The target was the ATP-cone domain of the transcriptional repressor NrdR from Actinobacillus pleuropneumoniae serotype 3.

Target sequence: PYVIKNNGNRVPSDANKLRVSLSRALEKRPVSADDLEKAISKIIIQLQSTGEREVPSKLVGSLAMDALKQLDKVAYIRFASVYLSFDDIEE

Starting nanobody (VHH), numbered sequentially along the chain: AVQLQASGGGFVQPGGSLRLSCAASGFTFSTAIINWFRQAPGKEREFVSEIGPGGDITYYADSVKGRFTISRDNSKNTVYLQMNSLRAEDTATYYCAKLTMDRGSLRMGYYWGQGTQVTVSS

Predicted complex (target, then binder):
Amino acid sequence: PYVIKNNGNRVPSDANKLRVSLSRALEKRPVSADDLEKAISKIIIQLQSTGEREVPSKLVGSLAMDALKQLDKVAYIRFASVYLSFDDIEE
Amino acid sequence: AVQLQASGGGFVQPGGSLRLSCAASGFTFSTAIINWFRQAPGKEREFVSEIGPGGDITYYADSVKGRFTISRDNSKNTVYLQMNSLRAEDTATYYCAKLTMDRGSLRMGYYWGQGTQVTVSS
């Protein structure tokens, strides 16, 4: 498990939370469950390779966008549209 | 605050048409992805349609393809759902929702609007 840091806040994260987030981006897209699970595993391995228990949310978001870009361009646009705009909103 | 107000529902006979509107405020509308969902009594809320920021990328549930058309007017901060060839099974409360993301967890979700009732009955 990993703690996501965002502006000093810490939020627990794990494979299940990544699955929920990516699954929402992939709603109604022709991407197999097997390909999704491979992408999640790759993200988790990349996060583990940092050697840190706490990772910045920007890193997790970047890895998620890279994964979606490889899986489905429409899902990538969905995620990027929301992800890139949250820094501009700052609510 | 994010606000989404669905309207335009009503009673209609099978084969009839309705146009729903979703008026939005409290966020940058032109970059937002807006969805329509519906919920019939005793059933889970289900996806109906989605429209991307530019309005040219749209998706529909199989059950409504060819009958429903989603559109948006960024000058009025409004999303529309044109519902044609309505059937009894389209009876539900219709909700519009804004796709969003939790900052800390990056978990995607929705801000939900208030719903509008559509009743298709002879």

Nothing here was measured; every structure and every effect on binding is a computed prediction.

The first step was I33->V in the binder's CDR1. The starting design could not be placed reliably on the target, so I33 had no contacts to assign. Predicted affinity rose slightly, and this design became the template, the best so far and the base for further edits. V33 grazed target R78 and S81, suggesting that a shorter side chain fitted more easily beside that helix.

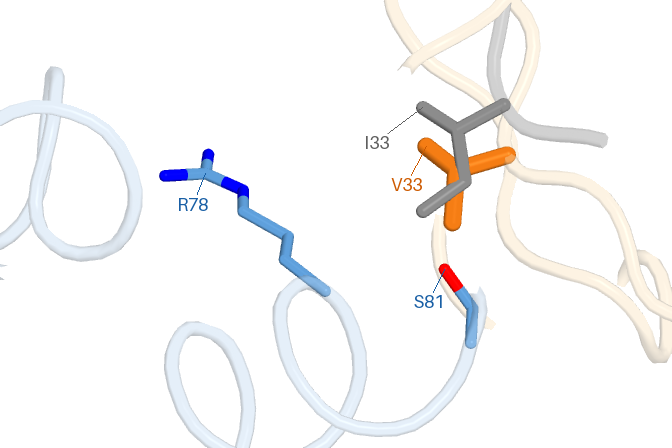
Binder edit I33->V, with the old side chain in gray, the new one in orange, and target R78 and S81 in blue. Only one of the repeated predictions is pictured each time, with dashes for its possible hydrogen bonds; the description keeps to bonds found in a majority of the models.

Next, V33->T put a hydroxyl in place of a methyl on the valine that grazed target R78 and S81. Predicted binding was about the same, and the template kept valine. T33 hydrogen-bonded to target S81, and binder I57, Y59 and T100 gained contacts, but binder M108 left target R78 and F79. The gains and losses may have cancelled.

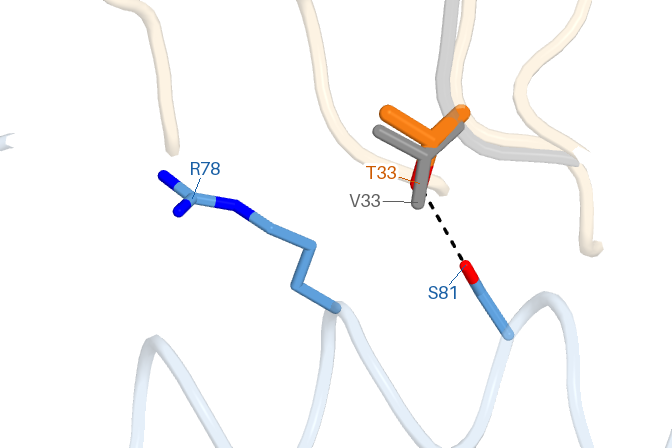
Binder edit V33->T beside target R78 and S81.

In CDR3, L106->F enlarged a leucine that lay against target F79 and Y83 and made a backbone hydrogen bond to target S21. Predicted affinity hardly moved, and the edit was not kept. The binding pose became uncertain, so the ring's contacts could not be read.

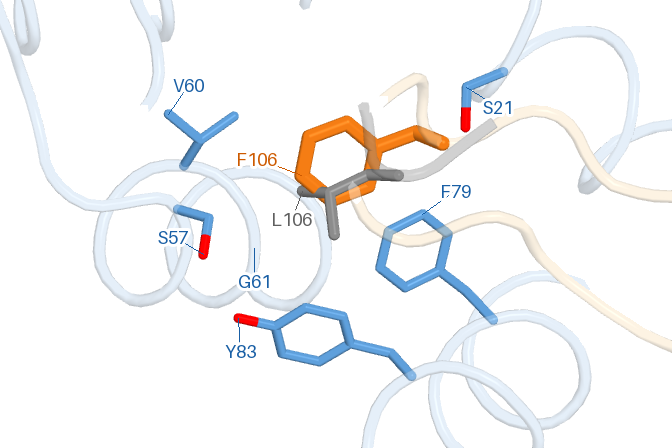
Binder edit L106->F with target S21, V60, G61, F79 and Y83.

The CDR2 edit E50->D shortened a glutamate that rested on target R78 and formed a salt bridge with it. Predicted binding was weaker than the template's. No dependable pose emerged, but since aspartate keeps the charge and lacks a methylene, it may have fallen short of the arginine.

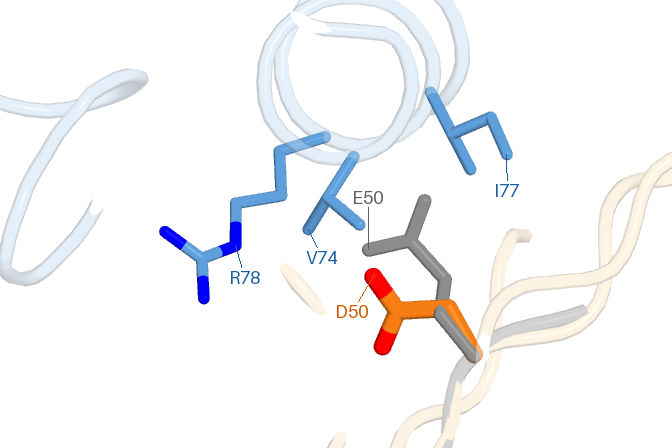
Binder edit E50->D near target V74, I77 and R78, with the old binder laid onto the new pose.

Also in CDR2, Y59->K replaced a tyrosine that leaned on target V74. Predicted affinity fell, and the template stood. The variant had no trustworthy pose; plausibly, a positive charge was unwelcome near target K28, R29 and R78.

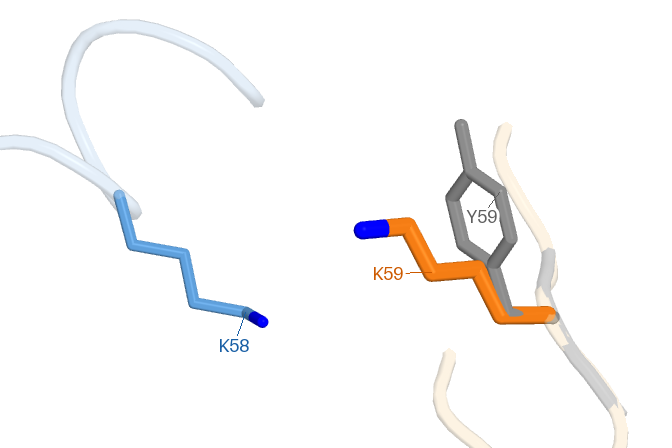
Binder edit Y59->K with target K58, the old binder superimposed on the new pose.

D102->S removed a charge from a CDR3 residue that had no consistent contact with the target. Predicted affinity was essentially unchanged, so aspartate stayed. The pose became uncertain, which the old contacts did not explain.

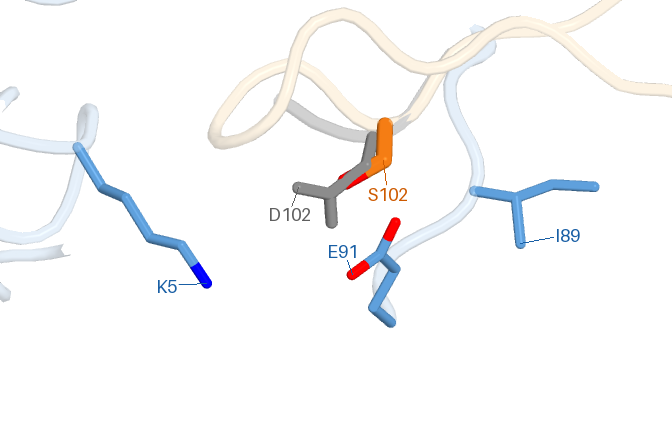
Binder edit D102->S with target K5, I89 and E91.

The next step combined G52->L, R103->P and L106->F. Binder G52 had no steady partner, R103 brushed target N6, F86 and I89, and L106 lay against target F79 and Y83. Predicted affinity increased, and all three edits entered the template. L52 now met target V74 and I77, while P103 lightly touched target N6 and S57. F106 kept the leucine's contacts and extended to target I4, V60 and G61, although binder M108 lost target R78. More buried hydrophobic surface and a loop stiffened by proline were likely reasons, but this step could not apportion the credit.

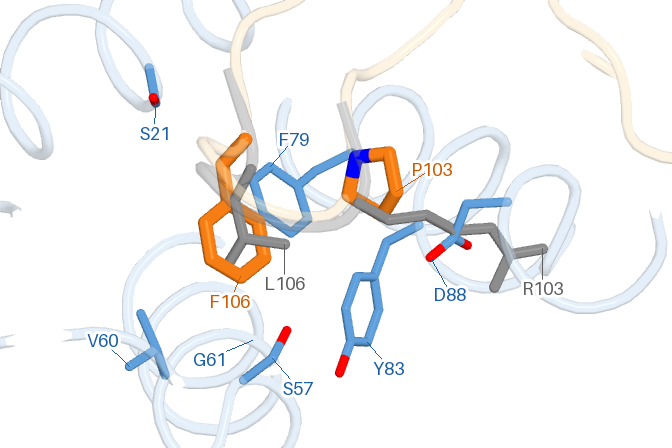
Binder edits L106->F and R103->P with target S21, S57, V60, G61, F79 and Y83.

V33->Q, P53->Y and F106->L were then tried together. Binder V33 had skimmed target R78 and S81, P53 had rested on target I77, and F106 had occupied the patch formed by target I4, V60, G61, F79 and Y83. The result was expected to be a far weaker binder and was dropped. It could not be placed with confidence. Crowding at binder positions 33 and 53 and poorer filling at 106 could each have contributed.

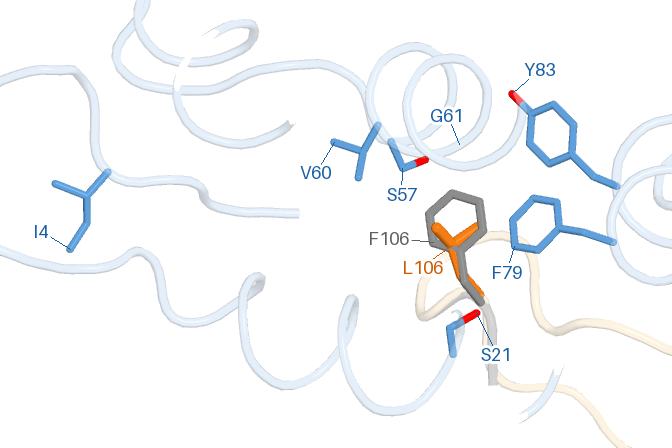
Binder edit F106->L with target I4, V60, G61, F79 and Y83.

Another step made I34->M, S105->T and R107->D. Binder I34 had no lasting target contact, and S105 and R107 only brushed target S21. Predicted affinity decreased, leaving the template as it was. M34 still had no partner, T105 grazed target V11 and S21, and D107 grazed target V20 and S21. Despite some new contacts elsewhere, binder F106 shifted toward target S57 and away from I4 and F79, so editing its neighbors may have unsettled the loop.

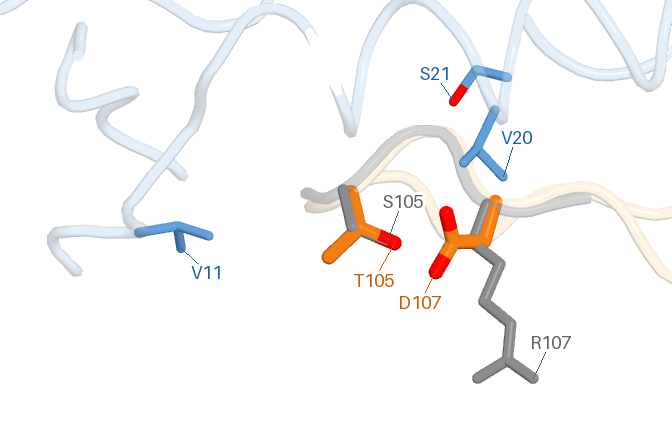
Binder edits S105->T and R107->D near target V11, V20 and S21.

P53->M, on its own, replaced the CDR2 proline that sat against target I77. Predicted binding was far weaker, and proline was retained. There was no reliable pose to inspect, but the compact, rigid ring probably shaped CDR2 in a way that a long, flexible methionine could not.

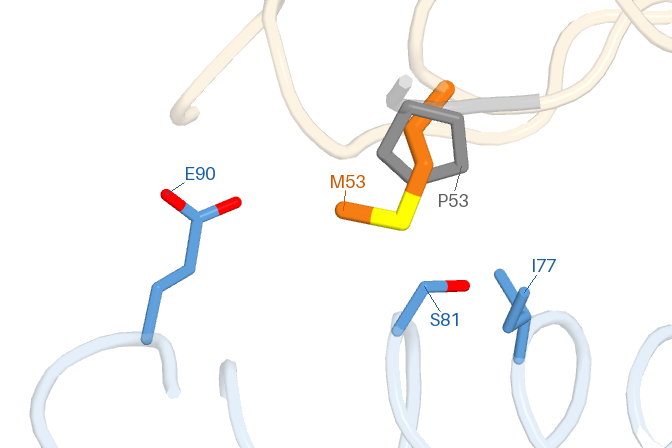
Binder edit P53->M with target I77, S81 and E90.

Y59->E changed a tyrosine that by now lay against target R29 and V74 and hydrogen-bonded to that arginine. Predicted affinity held about level, and the template kept tyrosine. E59 formed salt bridges with target R29 and R78, while among other shifts binder F106 lost target I4 and F79. Set beside the lysine result, this suggested that the basic surroundings tolerated an acid better than a base, with salt bridges roughly replacing what the ring had supplied.

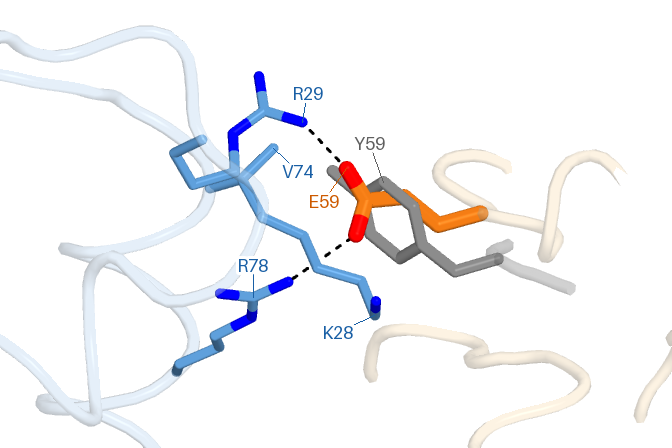
Binder edit Y59->E among target K28, R29, V74 and R78.

T31->Q, V33->Q and P103->N altered residues with only glancing contacts: T31 with target S81, V33 with target R78 and S81, and P103 with target N6 and S57. Predicted affinity fell, and none was kept. The new side chains also touched only lightly, N103 at target S57, V82 and Y83. Binder A1 and F27 picked up target E90 and D87, respectively, but binder Y59 lost its packing against target R29 and V74, and binder M101 left target Y83. Longer side chains or a looser CDR3 may have shifted the nanobody.

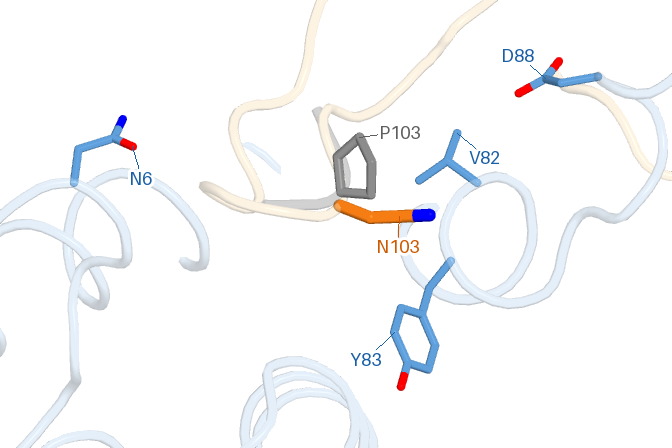
Binder edit P103->N with target N6, V82, Y83 and D88.

V33->T was then repeated on the template carrying L52, P103 and F106, where valine still only skimmed target R78 and S81. Predicted binding was stronger, and threonine was carried forward. T33 again hydrogen-bonded to target S81, but now nothing was lost elsewhere, and binder F106 added target S57. A valine-sized residue with a hydroxyl apparently paid off once the surrounding interface could hold its contacts.

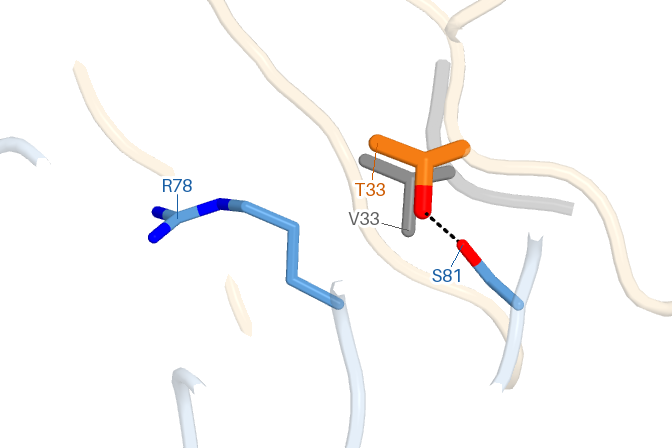
Binder edit V33->T next to target R78 and S81.

T33->I, P103->R and F106->L restored starting residues. Binder T33 had bonded to target S81, P103 had rested on target F86 with a backbone hydrogen bond to S57, and F106 had filled its hydrophobic patch. Predicted affinity decreased sharply, and the template stood. I33 leaned on target R78 without the S81 bond, and L106 no longer reached target I4 or S57. R103 hydrogen-bonded to target N6 and Y83 and formed a salt bridge with D87, and binder D102 paired with target K5. These polar gains evidently did not compensate, perhaps because they had to compete with water.

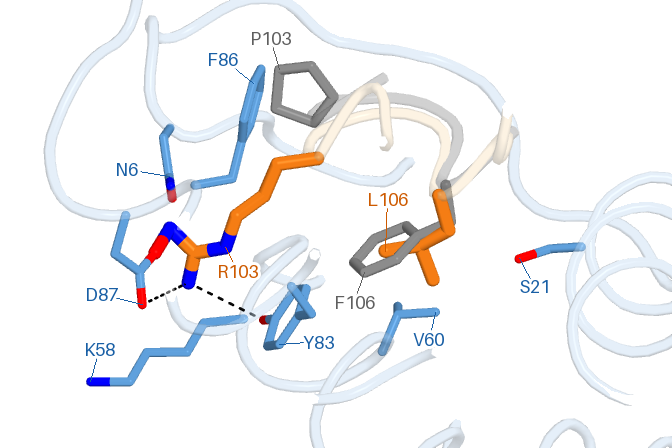
Binder edits F106->L and P103->R with target N6, S21, V60, Y83, F86 and D87.

L52->I, P53->G and Y110->D came together. Binder L52 had contacted target I77, P53 now sat on target S81, and Y110 just reached target R24. This variant was expected to be a much weaker binder and was set aside. I52 met target I77 and R78, D110 formed a salt bridge with target R24, and G53 scarcely reached target S81. Hydrogen bonds appeared elsewhere, but those from binder Y59 to target R29 and from binder P103 to target S57 vanished. Losing proline was a plausible cause, given the methionine result, though it was not isolated here.

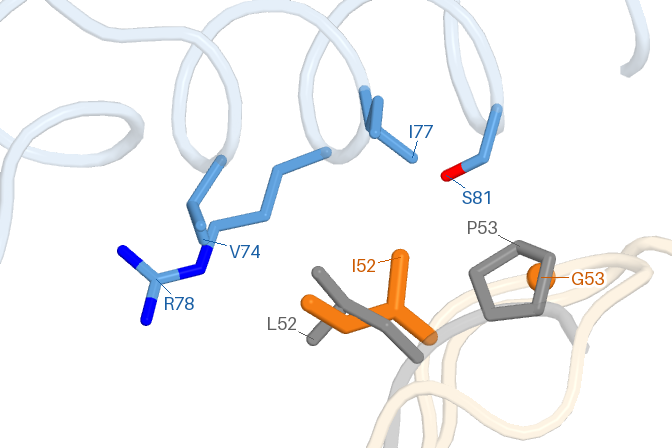
Binder edits L52->I and P53->G beside target V74, I77, R78 and S81.

F106->L alone removed the ring that spanned target I4, S57, V60, G61, F79 and Y83. Predicted binding was weaker, so phenylalanine stayed. L106 kept its backbone bond to target S21 but packed against only V60 and Y83, and binder P103 lost its bond to target S57. The larger ring seemed to fill this patch better, though its earlier neutral result implied that the benefit depended on the other edits.

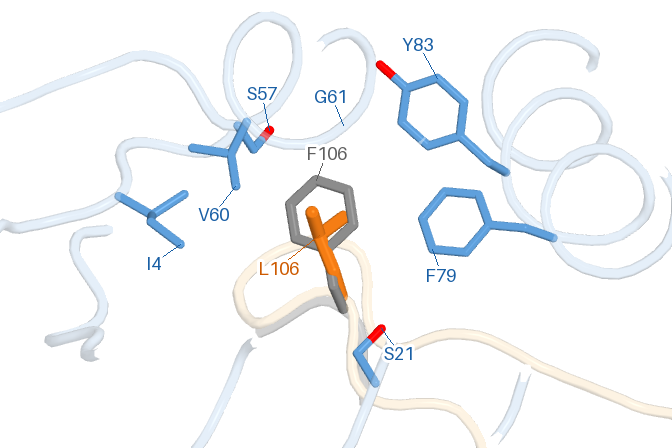
Binder edit F106->L with target I4, S21, S57, V60, G61, F79 and Y83.

The best design overall came from the second V33->T step and differed from the start by I33->T, G52->L, R103->P and L106->F. Its predicted binding was far stronger than the starting nanobody's, and its interface was modelled with moderate confidence.

Final sequence: AVQLQASGGGFVQPGGSLRLSCAASGFTFSTATINWFRQAPGKEREFVSEILPGGDITYYADSVKGRFTISRDNSKNTVYLQMNSLRAEDTATYYCAKLTMDPGSFRMGYYWGQGTQVTVSS

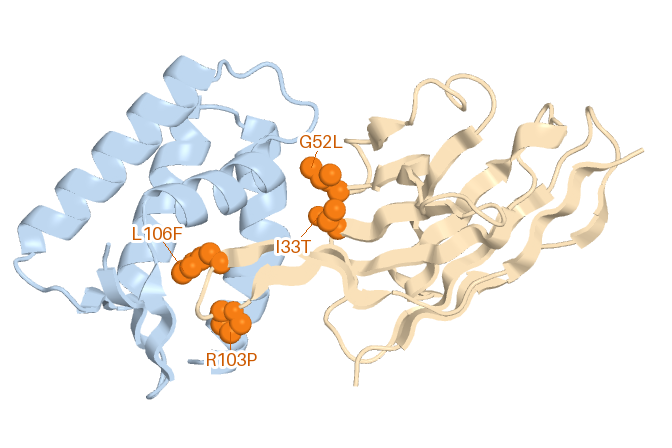
The whole final complex, with the target in pale blue, the binder in pale orange, and side chains that differ from the start as orange spheres.

The predictions favored a binder with a hydrophobic CDR3: an aromatic F106 across target I4, V60, G61, F79 and Y83, supported by L99 on target R78 and V82, M101 on target F79, V82 and Y83, and M108 on target R24, A25 and F79. Along the target helix from V74 to S81, they favored a small hydroxyl-bearing residue at binder position 33, proline at 53, and glutamate at 50 to reach target R78. Binder L52 and P103 belonged to the best combination, though neither was tested alone, and position 59 accepted tyrosine or glutamate. The predictions argued against lysine at 59, shortening E50, replacing P53 or shrinking F106, and, less cleanly, against larger residues at 33. Extra salt bridges did not raise predicted affinity when established packing or hydrogen bonds were lost alongside them.